The target is a bacterial molybdenum cofactor carrier, or possibly one domain of it. The binding site is a stretch of helices and loops where hydrophobic side chains lie among charged ones, and the binder is a 70-residue minibinder with two helices.

Target sequence: MVMLKKIVSGGQTGADRAALDVAVKFNIDHGGWIPKGRRAEDGPLKEKYRLAETGSEDYRERTKLNVIDSDGTVILSRGDLTGGSKFTRTFAKLMGRPNCYIDLLQSEEFEAAVILKSFILENQIRVLNVAGPRQSTMPGIYADVKTILEVLLYLLFLDTRKDRETRAYIPSEPFREEFPQDLNACMDLLYQGIPLKTRTFIARLKPTDIPVLYFTFLDYIRHRVGFDTENKSLFQDCAESMDDTGCSIEDAVMVILKQFKRELEKDHILRVIQ

Starting binder sequence: MSLSERIYKELEEEVYEMRESAKEFIKRIKEKNPGLSEEEIQKIKRKVNRALVEQFFRLFRKAFKKLYFQ

Backbone model:
């Protein structure tokens, strides 16, 4: 079942940015409308985010377009809606578009994710518009929204999972002597430690199933490469690969997994040709 | 019942128990510390919720491993 295909927002700090960052992290398509000049409170939005500019510097124009060009809008905030968040919900209601306000004073993060899952399924939402306050007006909102959306993705992927056992396995916890110091050494380590059937499974995963790599391999990679014991050298190499100074350990694991998959795809193609 | 349905049901039950346990923990904190402000209570709730979410992620990842491997 193909449910959530794309996450869009206005590109602002706080709720908007968290939504984009979760989408990028889990290889979910992202987008949205942003004001002329890629305007956001922390400066022009970085080019890595594939948002389209409106013809206006007015935040309201991009908000209207994001409501209309999505299948439904969730607003994540605390207390009575004000300002831009209130405008978003009011406009969605006026246009008869599916909308959902989740008040984080009333719902903890897991409950919020369950409510959002129900909203997505009941309205058959494939393109989700995420709205809420900017970071400066509601500190902590970025972290809360990021967590809620990650729990949501776990729930959605579990819900759409078909029964399928592979003949593959994830190796038991590796014996640790030394940790890889950079991505190249990491790739060599993973090639040697991950069985052929498991490498074949990884190579053949569809792009839409890349989150499965994260969900199943996070603990293995984190432990195997020494992120639990602060392997700063490898972490720095992963962070530089992303061109992002705000890289988390989870982001670094995804960098490793995506690169490993790309290299396995090359080997798979070469083996088939030969 | 399919493997995925069984795993989902077991996960739902475990998550429910974890959430109920967290509520009871917060209730006991309030009872033992009646002088806590609402702000202090919310700070404790955020810490408890953060720990709860970390355990959810571990349980979910374990479930996904069962669905795909072994």

All structures and outcomes here come from a structure prediction model, so real binding may differ. Residues numbered up to 70 are the binder's, and all higher numbers are the target's. Each trial mutates the best design so far and is compared with it.

## Trial 1: position 70

Glutamate goes in place of Gln70, the binder's last residue, which only grazes the target's Ala168 and Tyr169. Predicted binding is essentially unchanged, and the starting design stays. The glutamate finds no lasting partner, so its charge probably counts for little here.

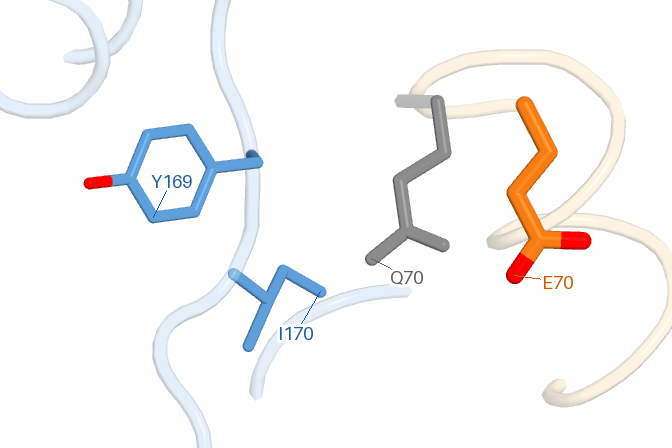
Glutamate in place of Gln70 near Tyr169 and Ile170, with the old side chain gray, the new one orange and target residues blue. Throughout, dashed lines are the polar contacts of just the one model drawn; some don't hold up in repeat predictions, and the text doesn't count them.

## Trial 2: positions 52, 65 and 68

This trial puts tyrosine in place of Leu52, serine in place of Lys65 and tryptophan in place of Tyr68. Leu52 brushes Glu108, Lys65 rests on Ile170 and Thr216 and pairs with Asp219, and Tyr68 meets Arg161, Phe201 and Val212.

The variant comes out behind in the prediction. Trp68 keeps similar packing and Tyr52 has no stable contact, while Ser65 barely reaches Thr216. The lost salt bridge is a plausible cost, though untested alone.

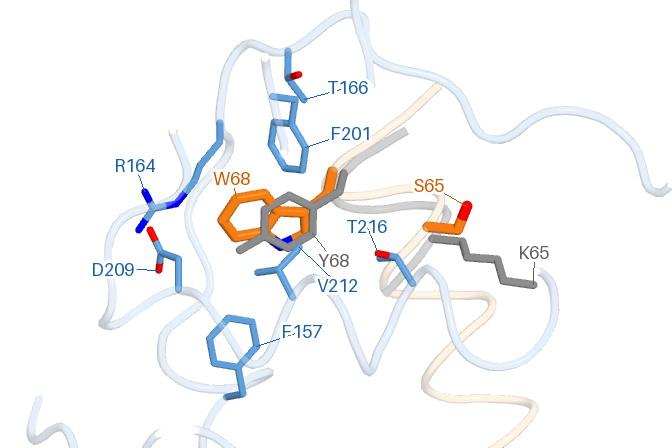
Tryptophan in place of Tyr68 and serine in place of Lys65, with Arg164, Phe201, Val212 and Thr216.

## Trial 3: position 46

Proline goes in place of Arg46, which sits in the second helix, forming a salt bridge with Asp144 and lying near the like-charged Arg78. The calculation strongly disfavors it. Pro46 holds no target contact, and farther along the helix Lys65 loses its bridge to Asp219. Proline lacks a backbone amide hydrogen, so it may disturb the helix as well as remove a charge.

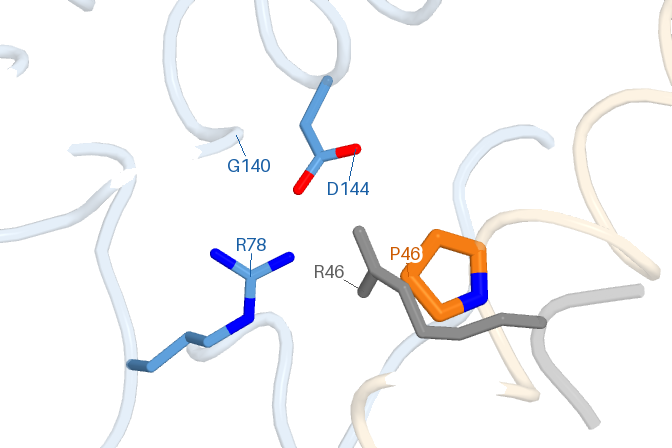
Proline in place of Arg46, near Arg78, Gly140 and Asp144.

## Trial 4: positions 56 and 69

Tyrosine goes in place of Phe56, which lies against Phe110, and tryptophan in place of Phe69, a tail residue nestled among Ala168, Tyr169, Ile170, Phe201, Thr216 and Phe217. The pair scores below the best design so far. Tyr56 still meets Phe110, but Trp69 loses Phe201 and Thr216, suggesting that the larger ring fits poorly.

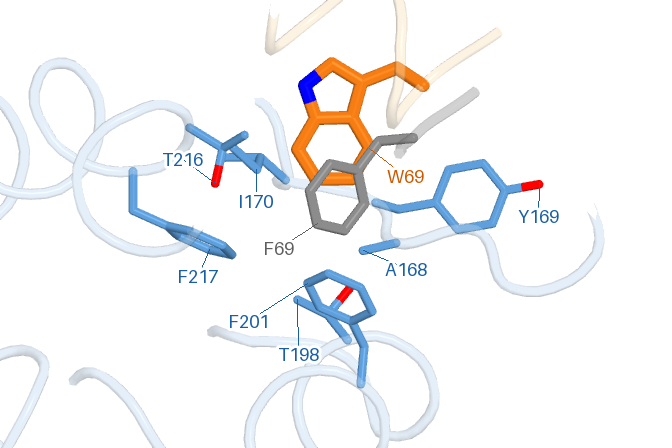
Tryptophan in place of Phe69, among Ile170, Phe201, Thr216 and Phe217.

## Trial 5: position 61

Here the mutation is tyrosine in place of Arg61, a second-helix residue that lies along Tyr154, Phe215 and Leu218 and forms a salt bridge with Asp219. Predicted binding is sharply reduced, and the model cannot place the binder reliably. Arginine probably suits this spot because it offers both a nonpolar stem and a positive tip.

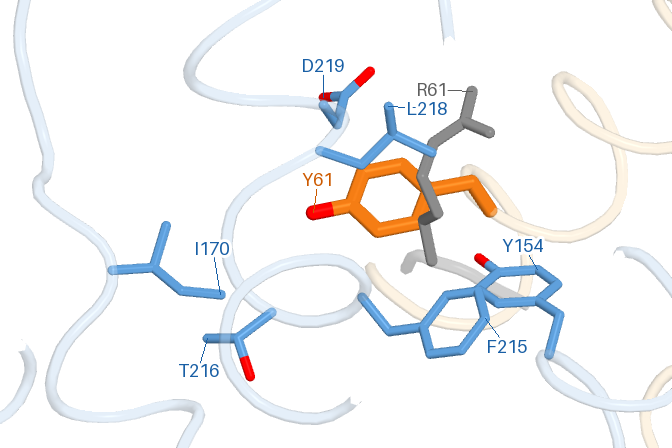
Tyrosine in place of Arg61, with Tyr154, Phe215, Leu218 and Asp219.

## Trial 6: positions 27 and 53

Glutamate goes in place of Lys27, which has no regular target contact, and isoleucine in place of Val53, which touches Thr147. The design comes out ahead in the prediction, and both mutations are carried forward. Ile53 reaches Glu109 and Phe110 as well as Thr147, while Glu27 stays off the interface. The extra carbon may fill a gap, although the two mutations are not separated.

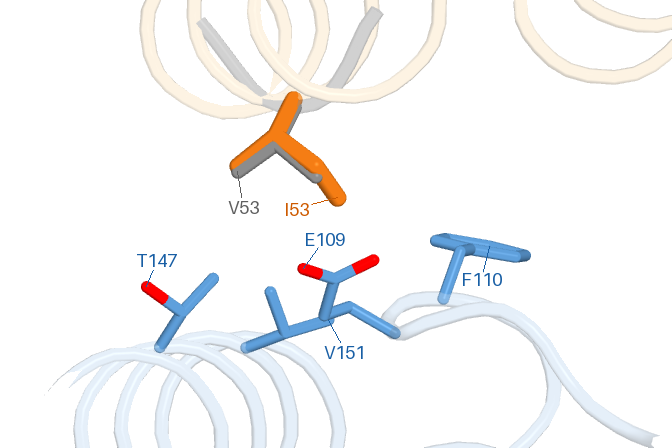
Isoleucine in place of Val53, among Glu109, Phe110, Thr147 and Val151.

## Trial 7: positions 21, 46 and 64

The mutations are alanine in place of Ser21, lysine in place of Arg46 and asparagine in place of Phe64. Ser21 is off the interface, Arg46 lies near Arg78, and Phe64 sits against Tyr154, Phe157, Leu158 and Phe215.

Together they are predicted to be highly deleterious. The binder shifts, Lys46 grazes Glu108, and Asn64 makes only a hydrogen bond to the backbone of Phe215. That is probably poor compensation for a ring in a hydrophobic patch.

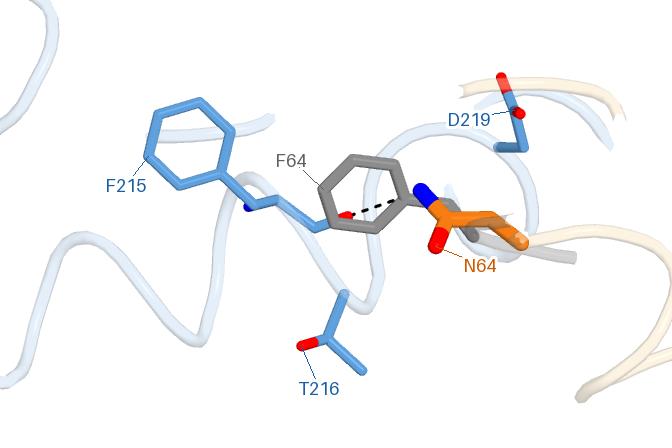
Asparagine in place of Phe64 near Phe215, Thr216 and Asp219, with the old binder laid onto the new pose.

## Trial 8: positions 19 and 69

Lysine goes in place of Arg19, which bridges from the first helix to Glu108 and Glu111 and lies on Phe110. Tyrosine goes in place of Phe69, in its pocket by Ile170 and Phe201. The calculation disfavors the combination. Tyr69 keeps its packing and adds a hydrogen bond to Thr216, but Lys19 retains only the Glu111 bridge. Arginine's broader tip may serve several neighbors better.

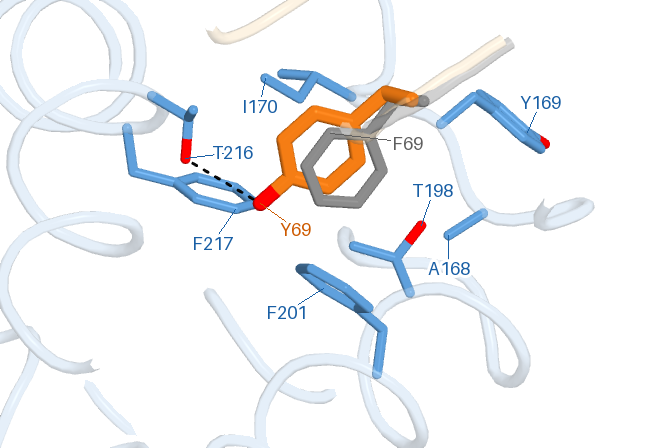
Tyrosine in place of Phe69, with Ile170, Phe201, Thr216 and Phe217.

## Trial 9: positions 3, 69 and 70

This trial puts arginine in place of Leu3, isoleucine in place of Phe69 and glutamate in place of Gln70. Leu3 has no steady partner, Phe69 occupies its pocket, and Gln70 now touches Arg167 and bonds backbone to backbone with Ala168.

Predicted binding is improved, and all three are kept. The binder shifts, with Ile69 packing on just Ile170 and Thr216, Glu70 gaining a salt bridge to Lys197, and Arg3 approaching the like-charged Arg167. The first helix adds hydrogen bonds from Ser4 to Asp163 and from Tyr8 to the Lys162 backbone. Since Glu70 alone was neutral in trial 1, any benefit from it probably depends on the new setting.

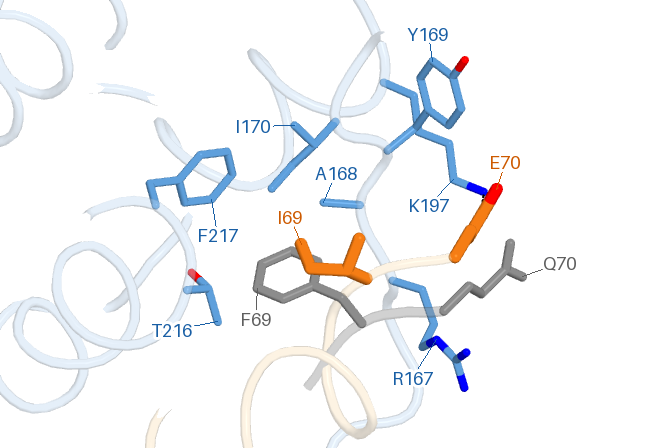
Isoleucine in place of Phe69 and glutamate in place of Gln70, with Arg167, Ile170, Lys197 and Thr216.

## Trial 10: positions 49 and 57

Glutamate goes in place of Asn49, which hydrogen-bonds to Glu109 and the Phe110 backbone, and methionine in place of Phe57, which rests on Val151 and Tyr154. This design scores far below the best design so far. Glu49 loses both bonds and lies against Glu108, and Met57 keeps only Tyr154. Repulsion between acids and thinner packing could both contribute.

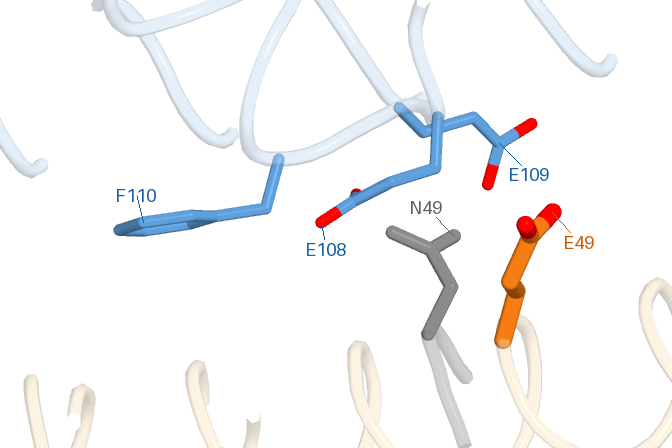
Glutamate in place of Asn49, beside Glu108, Glu109 and Phe110.

## Trial 11: positions 45, 61 and 69

Tyrosine goes in place of Lys45, phenylalanine in place of Arg61 and valine in place of Ile69. Lys45 grazes Glu108, Arg61 meets Phe215, Leu218 and Asp219, and Ile69 touches Ile170 and Thr216.

In the prediction the variant falls behind. Tyr45 remains marginal, Val69 loses Thr216, and Phe61 keeps the packing without the salt bridge. Both rings tried at position 61 give up its charge, which may explain why neither design is favored.

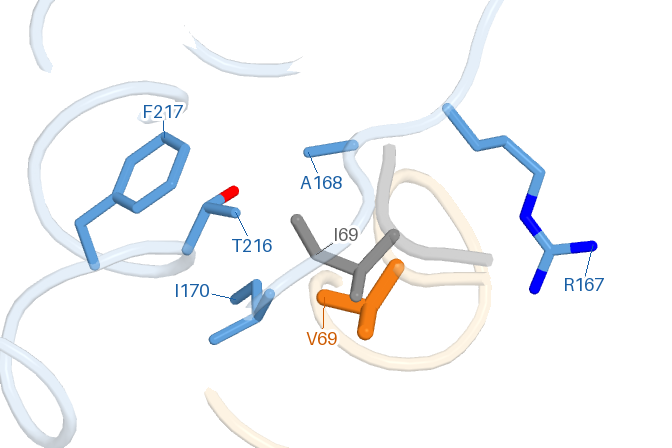
Valine in place of Ile69, near Arg167, Ile170 and Thr216.

## Trial 12: position 57

Tyrosine goes in place of Phe57, the second-helix ring on Val151 and Tyr154. The mutation is predicted to be beneficial and is carried forward. Tyr57 trades Val151 for Phe215, and Tyr68 gains a hydrogen bond to the Lys162 backbone. The new hydroxyl has no evident bonding partner on the target, so the gain may come from a better seat between two aromatic rings.

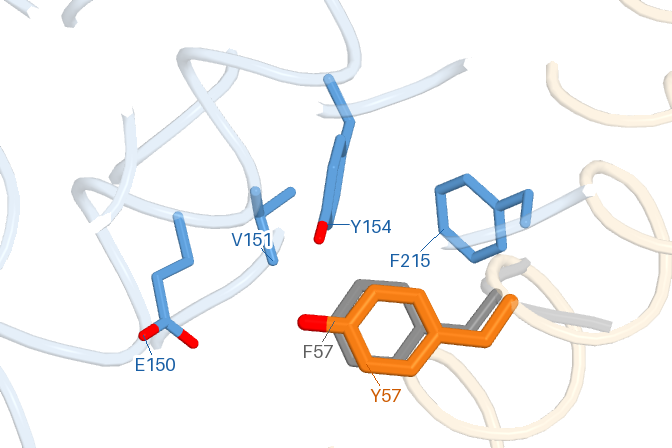
Tyrosine in place of Phe57, with Val151, Tyr154 and Phe215.

## Trial 13: positions 8, 19 and 67

The mutations are glycine in place of Tyr8, lysine in place of Arg19 and phenylalanine in place of Leu67. Tyr8 lies on Leu158, Arg161 and Lys162, Arg19 meets Phe110, Val114 and Glu111, and Leu67 skims Arg167.

Predicted binding is greatly reduced. Phe67 makes a backbone hydrogen bond to Arg167, but Gly8 scarcely reaches Leu158 and Lys19 keeps only Phe110. The first helix probably loses two anchors, and glycine may also loosen it.

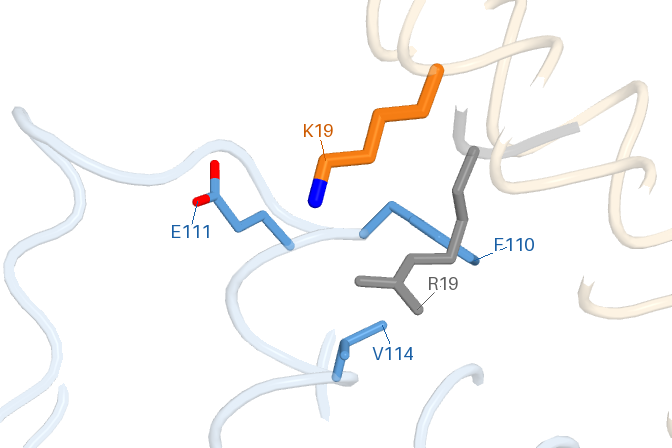
Lysine in place of Arg19, near Phe110, Glu111 and Val114.

## Trial 14: positions 52 and 69

Tyrosine goes in place of Leu52, now against Phe110, and glutamate in place of Ile69, on Ile170 and Thr216. The design comes out far behind in the prediction, with no trustworthy binding position. A charge may be poorly tolerated against Ile170, but Tyr52 also appeared in a disfavored design in trial 2, so either could be responsible.

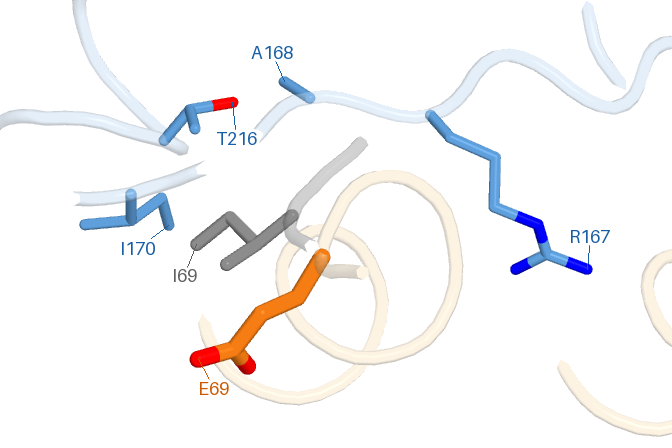
Glutamate in place of Ile69, with Arg167, Ala168, Ile170 and Thr216.

## Trial 15: positions 42, 53 and 56

Methionine goes in place of Gln42, and leucine in place of both Ile53 and Phe56. Gln42 brushes Leu105 and Glu108, Ile53 touches Phe110 and Val151, and Phe56 spans Phe110, Tyr154 and Leu155.

The set is heavily disfavored by the calculation. Met42 settles onto its neighbors, but Leu53 loses Val151, and Leu56 swaps Tyr154 and Leu155 for Val151. Shape seems to matter here as well as hydrophobicity.

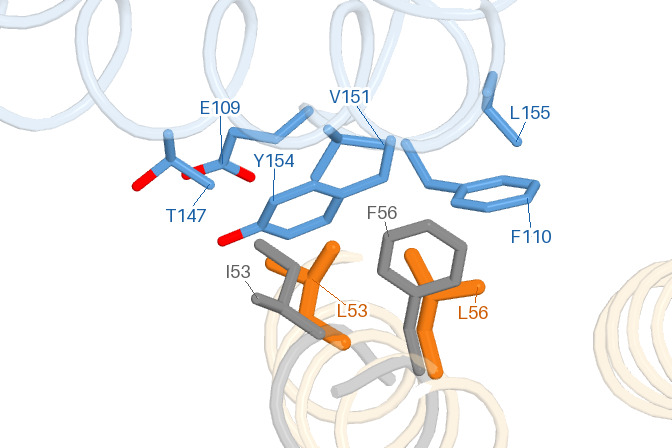
Leucine in place of Phe56 and Ile53, among Phe110, Val151, Tyr154 and Leu155.

## Trial 16: positions 64 and 67

Threonine goes in place of Phe64, now surrounded by Phe157, Pro211, Val212 and Phe215, and phenylalanine in place of Leu67, which skims Arg167. The result scores well below the best design so far. The binder moves, leaving Thr64 only grazing Phe215 and Phe67 only grazing Ala168. As in trial 7, a small polar residue at position 64 probably leaves the patch underfilled.

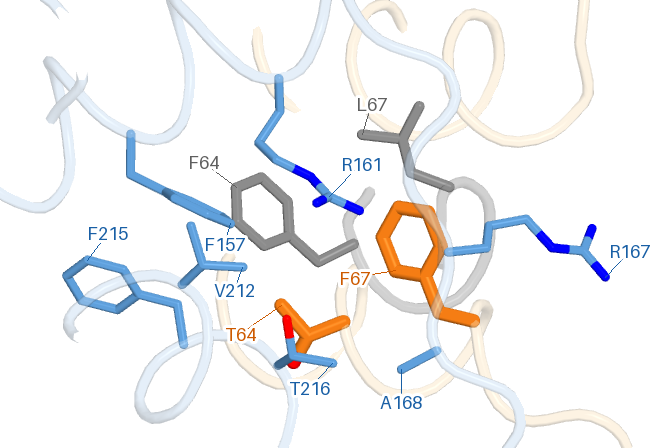
Threonine in place of Phe64 and phenylalanine in place of Leu67, with Phe157, Ala168, Val212 and Phe215.

## Trial 17: positions 46, 56 and 60

Glutamate goes in place of Arg46, leucine in place of Phe56 and tyrosine in place of Phe60. Arg46 lightly touches Glu108, Phe56 spans Phe110, Tyr154 and Leu155, and Phe60 lies on Tyr154 and Phe215.

The three are predicted to be strongly deleterious. Tyr60 adds Leu158 and a hydrogen bond to the Tyr154 backbone, but Leu56 keeps only Phe110 and Glu46 sits near the acidic Glu108. Lost packing and repulsion may outweigh the new bond.

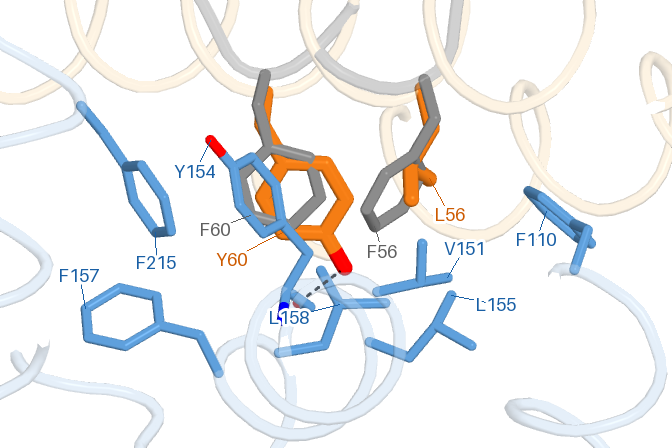
Tyrosine in place of Phe60 and leucine in place of Phe56, with Phe110, Tyr154, Leu158 and Phe215.

## The resulting design

The best design overall is that of trial 12, which scores far above the start and has a confidently modelled interface. It carries Arg3, Glu27, Ile53, Tyr57, Ile69 and Glu70.

Final binder sequence: MSRSERIYKELEEEVYEMRESAKEFIERIKEKNPGLSEEEIQKIKRKVNRALIEQFYRLFRKAFKKLYIE

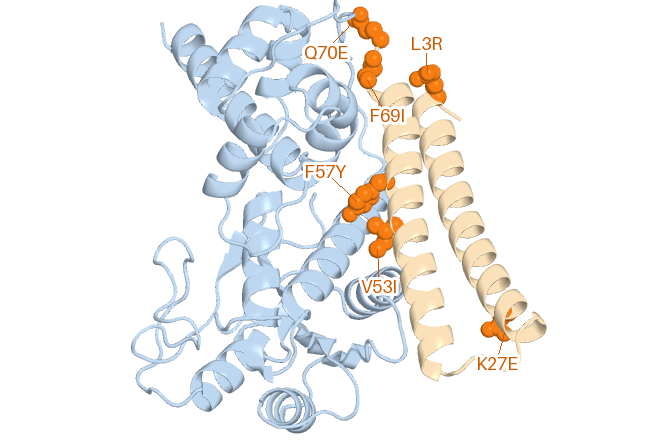
The final complex, with the target pale blue, the binder pale orange and side chains that differ from the start as orange spheres.

## What this target wants

The predictions favor a second helix that lays large hydrophobic side chains along the target from Phe110 through Tyr154 to Phe215: isoleucine at 53, phenylalanine at 56, 60 and 64, and tyrosine at 57. Tyr68 and Ile69 extend this packing into the tail, and Tyr8 supports it from the first helix.

Around that core, they favor matched polar partners: Arg19 with Glu111, Asn49 with Glu109, Arg61 and Lys65 with Asp219, and Glu70 with Lys197.

The calculations suggest avoiding proline at 46, rings at 61, smaller residues at 8, 56 and 64, and acids near Glu108 or at 69. The evidence is most direct for Tyr57 and against Pro46 and Tyr61, each tried alone, while the rest is inferred from contacts and combined mutations.